Q: The target is a PaaI family thioesterase from Myxococcia: MSADESGPSRPPQRIWAEPAPGKLMGRGHNAGDLLEAYDWDVIERRDGLLRVGVHLPDALRNPKNELFGGFTPTYVDLVALHTYWAGREARPGHPWLATLNMRVDYYAPVRGPRFEIEGRVVNRRGAMTFIETLFFHPEGEALAYGYTTLREV

The starting binder is a nanobody: DVQLVESGGGLVHPGGSLRLSCAASGRTSDVVSIGWFRQAPGKDREFVAAIYWNGDFTYYADSVQGRFTISRDNDKNSVYLQMNSLKPEDTAVYYCAARVRPRSYRKGNVDFYWGRGTQVTVSS

Folding the sequences together gives this model.
Amino acid sequence: MSADESGPSRPPQRIWAEPAPGKLMGRGHNAGDLLEAYDWDVIERRDGLLRVGVHLPDALRNPKNELFGGFTPTYVDLVALHTYWAGREARPGHPWLATLNMRVDYYAPVRGPRFEIEGRVVNRRGAMTFIETLFFHPEGEALAYGYTTLREV
Amino acid sequence: DVQLVESGGGLVHPGGSLRLSCAASGRTSDVVSIGWFRQAPGKDREFVAAIYWNGDFTYYADSVQGRFTISRDNDKNSVYLQMNSLKPEDTAVYYCAARVRPRSYRKGNVDFYWGRGTQVTVSS
């Protein structure tokens, strides 16, 4: 009886462009392109920690010229995914990650032209990873907080 | 701790230029960025500009964009603020500030180390 030693099939991984130097992502990721993550500056990246500088896109602004709050969870989710992988090398059999839960607390309006987001791993438990995210301006004002549970699948 | 020493303040006519310097020393491992704030009499302290400790990224308040340039030397020991096209509204005490990594994300507090400040006066 043969066992399938190749392991379970995985969906084809979408290939997007290599990031420009110092940027978080290259173009071609649908959600990343919406957030213009190809323009995000990687300020710090090491195991369990990611800090990015973000230019607020015009298309995502509400009538007060601030980030529309409905997009804040999208930033949290994208940063959490990249925080999970920060400082880690890709390997054959890399797990797919599912977002199981996300909490977003809004403290203040996210104003342009730029703000910062920092993500850090709080803990890991088996297939689960817990990540905090904080949005803030260079003046030190905290803008939003995220808490994300990711599961390897 | 981080110690910050400002210099370069003074009196200048409208349209003139000044260059502020900030020398940083001490334990810088938790410093994320160095920048400048200013405070005019009777007003709240306001952000002016910042540069990341480890990088080339800069941020400016709208009121100074295009007139002020923040930079630092290659050894990361000094941060400079080049102020051009100065206006009377730029009159203030200018403080160098080091922003440090947040201790608690949930509380949302961000802490600074502060210099003593240097006076900039723009007057006819």

With both chains numbered sequentially, where is the site?

A: It lies mainly on the target's strands, where hydrophobic Ile43, Leu134 and Phe136 sit among charged residues, and extends to the loop around Glu139. The nanobody uses mostly CDR2 and CDR3, with some framework. All structures and binding effects here are computed, not measured, and may be mistaken.

Q: Binder Phe57, in CDR2, rests against target Asp41 and Ile43. Imagine Phe57→Lys. How would affinity compare?

A: Predicted affinity is roughly unchanged. A salt bridge to Asp41 probably offsets the lost Ile43 contact. The starting design remains the running best.

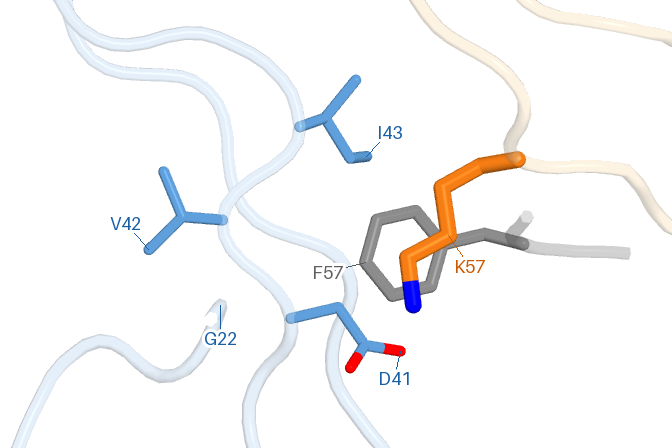
Phe57→Lys near target Asp41 and Ile43, with the old side chain gray, the new orange and target residues blue. Throughout, dashed lines are the polar contacts of just the one model drawn; the text follows the consensus of the predictions, so the two can differ.

Q: In CDR3, Val110 touches target Gly140. Briefly: Val110→Ile and binding?

A: Predicted binding improves. Isoleucine also reaches target Ala142, so its extra carbon probably fills space against the loop. This becomes the running best.

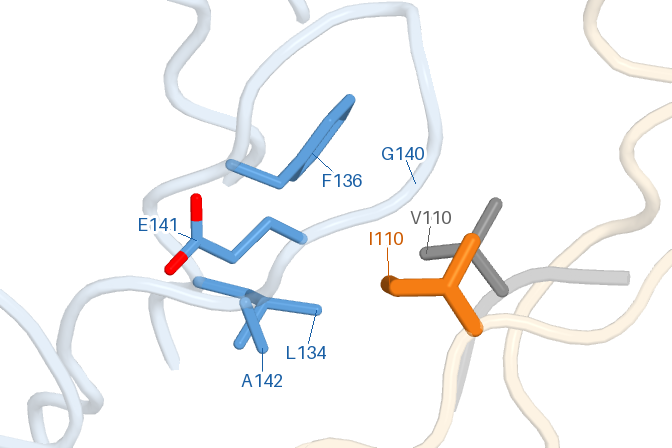
Val110→Ile near target Gly140 and Ala142.

Q: Phe57 covers target Asp41 and Ile43, while CDR3's Phe112 meets target Glu139 and Gly140. Is binding lost with Phe57→Ser/Phe112→Ser?

A: Yes, predicted binding declines, and the pose becomes uncertain. Small polar serines probably cannot replace the rings' packing, though either replacement could be responsible.

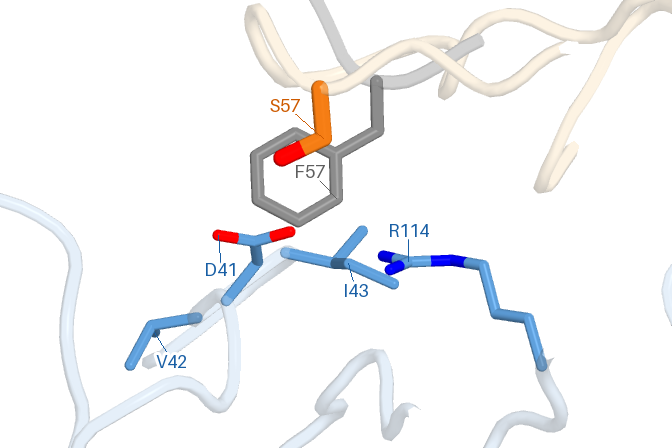
Phe57→Ser near target Asp41 and Ile43.

Q: CDR3's Tyr105 hydrogen-bonds to target Glu118 and lies against Arg120, Glu132, Thr133, Leu134 and Tyr145. Is Tyr105→Lys a stronger binder than the running best?

A: No, it is predicted to be far weaker, with no reliable pose. Despite the nearby glutamates, this spot seems to favor uncharged packing over a flexible cation.

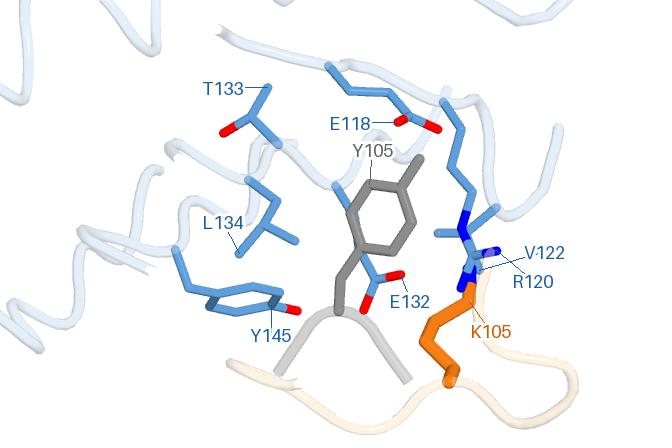
Tyr105→Lys, laid onto the earlier pose, near target Glu118 and Leu134.

Q: CDR3's Arg106 sits near target Arg103, forms a salt bridge with Asp105, makes a backbone hydrogen bond to Tyr107 and touches Tyr145. Phe57 meets target Asp41 and Ile43; Ile110 meets Gly140 and Ala142. How would Phe57→Tyr/Arg106→Leu/Ile110→Val compare?

A: Predicted affinity is much lower, and the pose is unresolved. Leucine cannot form the salt bridge and valine undoes the earlier gain, but their shares cannot be separated.

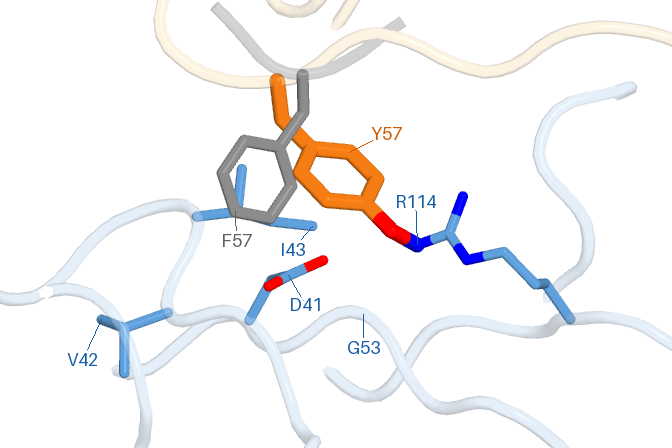
Phe57→Tyr near target Asp41 and Ile43.

Q: Binder Tyr105 bonds to target Glu118, and Arg106 pairs with target Asp105. What does Tyr105→Phe/Arg106→Ser do?

A: It greatly impairs predicted binding, leaving no dependable pose. Both side-chain interactions are removed together, so this does not show that the tyrosine hydroxyl is essential.

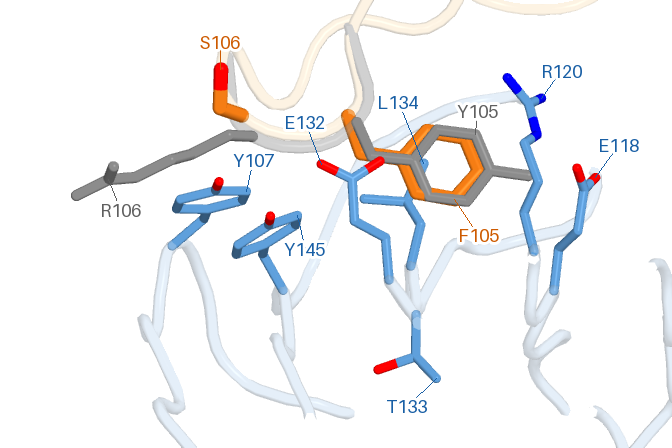
Tyr105→Phe/Arg106→Ser near target Tyr107, Glu118 and Tyr145.

Q: Is binding lost with Tyr105→His alone, at that position against target Glu118 and Leu134?

A: Yes, predicted binding falls sharply, and the placement is uncertain. A smaller, more polar ring may suit the hydrophobic surface of Leu134 poorly.

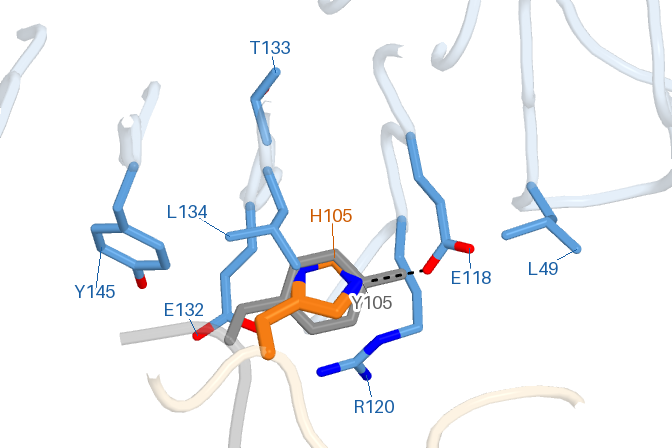
Tyr105→His near target Glu118 and Leu134.

Q: In the running best, CDR3's Arg101 and Arg103 only graze target Arg51 and Arg120, respectively, while Phe57 lies on Asp41 and Ile43. Is Phe57→Asn/Arg101→Tyr/Arg103→Ile stronger?

A: No, it is predicted to be far weaker, without a trustworthy pose. Lost packing at 57 may contribute; the arginines' faint contacts explain little.

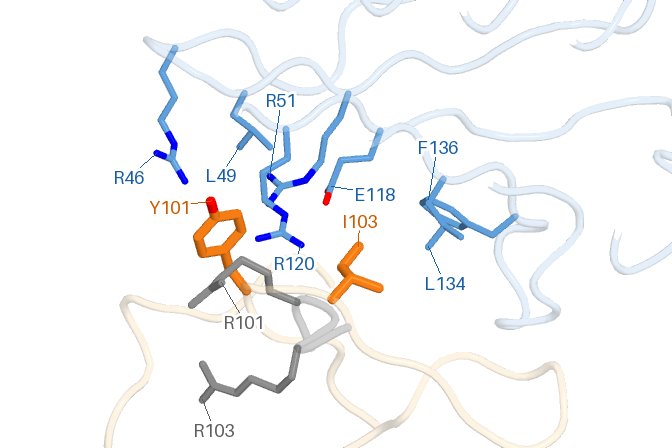
Arg101→Tyr/Arg103→Ile near target Arg51 and Arg120.

Q: Imagine only Phe57→Ile, over target Asp41 and Ile43. How would affinity compare?

A: It is predicted to be comparable. Isoleucine keeps both contacts, suggesting that an aromatic ring is optional here. The running best stays.

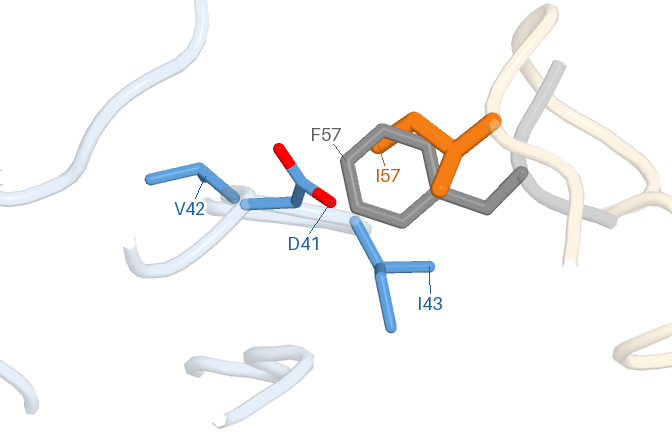
Phe57→Ile near target Asp41 and Ile43.

Q: Briefly: Tyr105→Arg/Arg106→Ala, at the residues bonded to target Glu118 and Asp105?

A: Predicted binding is severely impaired, with no settled pose. Charge at 105 may repeat lysine's problem, and alanine cannot make the salt bridge.

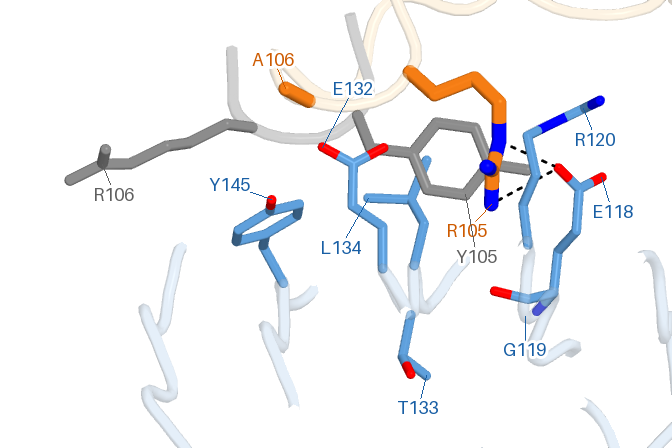
Tyr105→Arg/Arg106→Ala near target Glu118, Arg120 and Tyr145.

Q: CDR3's Pro102 touches target Leu134, and Phe57 touches Asp41 and Ile43. Is binding lost with Phe57→Tyr/Pro102→Ile?

A: No, a large gain is predicted, making this the running best. Tyr57 keeps the same partners. Ile102 covers both target Leu134 and Phe136, and it and binder Arg103 gain backbone hydrogen bonds to target Arg120. Better hydrophobic coverage and a backbone freed from proline are plausible causes, though neither replacement is tested alone.

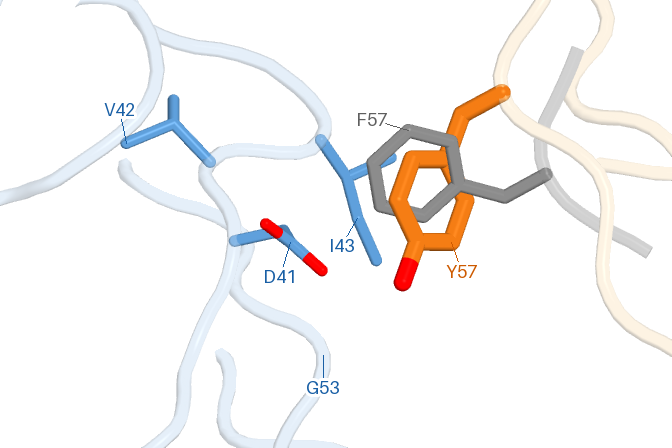
Phe57→Tyr near target Asp41 and Ile43.

Q: CDR3's Gly108 just brushes target Leu134 and Ala142. Is Gly108→Asp stronger than the running best?

A: No, it is predicted to be weaker. Binder Asp108 and Ile110 gain backbone hydrogen bonds to target Ala142 and Gly140, but Arg106 loses its bond to target Tyr107, and Ile110 leaves Ala142. The loop may need glycine's small size or flexibility.

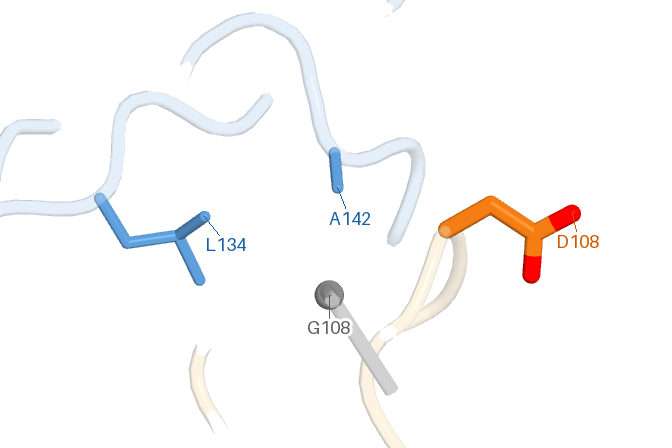
Gly108→Asp near target Leu134 and Ala142.

Q: Tyr57 rests on target Asp41 and Ile43, binder Arg103 has its backbone bond to target Arg120, and Tyr105 bonds to Glu118. How would Tyr57→Phe/Arg103→Lys/Tyr105→Leu compare?

A: Predicted affinity is about the same, so the running best stays. Phe57 keeps its partners, while Lys103 only skims Arg120. Leu105 gives up the hydrogen bond and the Tyr145 contact but retains most of the packing. In this background, hydrophobic bulk at 105 seems sufficient.

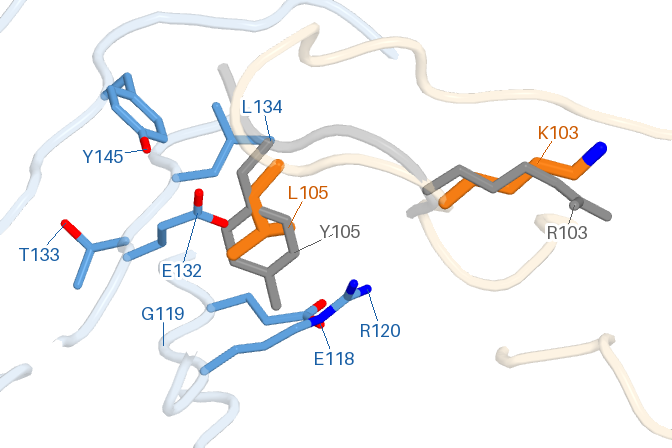
Tyr105→Leu/Arg103→Lys near target Glu118, Arg120 and Leu134.

Q: CDR2's Tyr59 touches target Glu116 and Pro138; Tyr105 and Arg106 engage target Glu118 and Asp105. What does Tyr59→Trp/Tyr105→Trp/Arg106→Trp do?

A: It greatly impairs predicted binding, and no clear pose emerges. Three bulky rings may crowd the interface, and the arginine's charge is gone again.

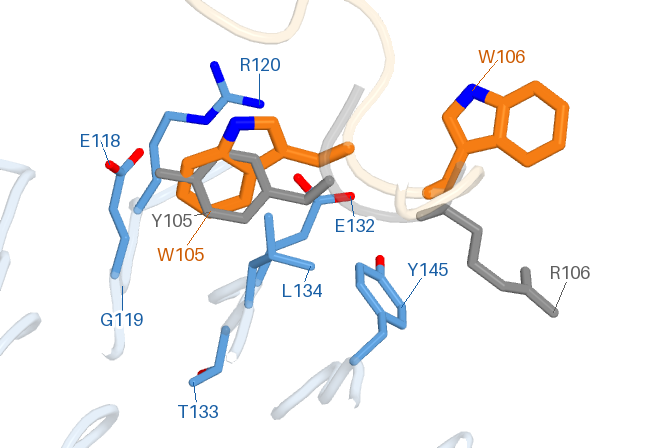
Tyr105→Trp/Arg106→Trp near target Glu118, Leu134 and Tyr145.

Q: Gly55 in CDR2 and Val100 in CDR3 make no lasting target contact, while Tyr57 meets Asp41 and Ile43. Is binding lost with Gly55→Asn/Tyr57→Phe/Val100→Leu?

A: No, predicted binding rises, and this becomes the running best. Asn55 hydrogen-bonds to the backbone of target Ile43, Phe57 touches only Ile43, and Leu100 still has no steady partner. Framework Phe47 gains a backbone bond to target Glu139, while the binder's Arg103 bond and Ile110's contact with target Ala142 disappear. The new bonds may explain the gain, but no single replacement can be credited.

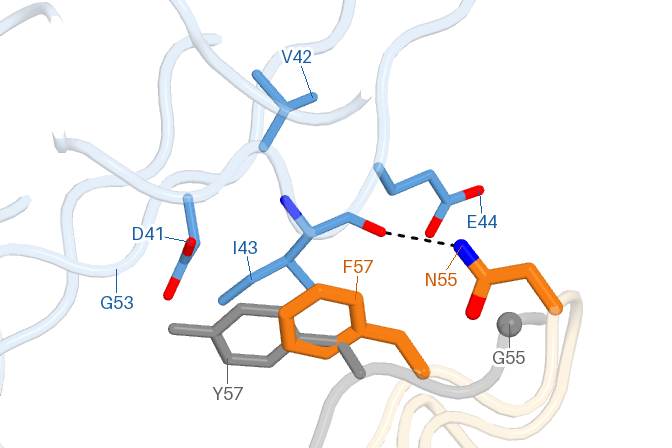
Tyr57→Phe/Gly55→Asn near target Asp41 and Ile43.

Q: Ile110 now lies against target Phe136 and Gly140. Is Ile110→Asp stronger than the running best?

A: No, it is predicted to be far weaker. Aspartate loses Phe136, and framework Phe37 and Phe47 lose target Pro138, although Tyr59 picks it up. A charge beside this hydrophobic patch probably unsettles the packing.

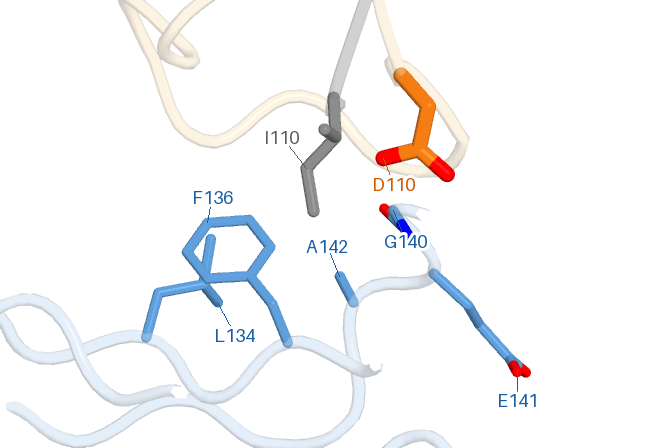
Ile110→Asp near target Phe136 and Gly140.

Q: Which design is best overall?

A: The one carrying Gly55→Asn/Val100→Leu/Pro102→Ile/Val110→Ile, with position 57 back at phenylalanine. It has a confidently modelled interface and is predicted to bind far better than the start: DVQLVESGGGLVHPGGSLRLSCAASGRTSDVVSIGWFRQAPGKDREFVAAIYWNNDFTYYADSVQGRFTISRDNDKNSVYLQMNSLKPEDTAVYYCAARLRIRSYRKGNIDFYWGRGTQVTVSS

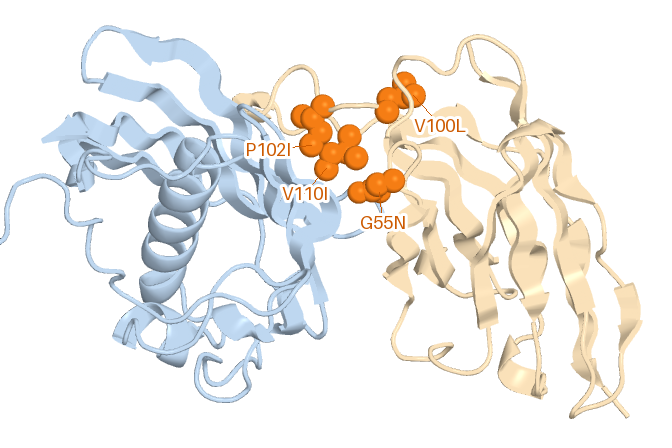
The final complex, with the target pale blue, the binder pale orange and side chains differing from the start as orange spheres.

Q: What does this target want from a binder?

A: The predictions favor hydrophobic CDR3 side chains over target Leu134 and Phe136: isoleucine at 102 and 110, and tyrosine, or possibly leucine, at 105. They favor keeping Arg106, since every mutant replacing it fares much worse, though it never changes alone.

Around that core, binder Asn55 bonds to the backbone of target Ile43, Tyr52 and Arg99 engage target Glu116, and phenylalanines 37, 47 and 112 cover the loop around target Glu139. Binder position 57 is permissive, accepting isoleucine or lysine.

The predictions disfavor lysine or histidine at 105, aspartate at 108 or 110, and shrinking Phe57 and Phe112 together.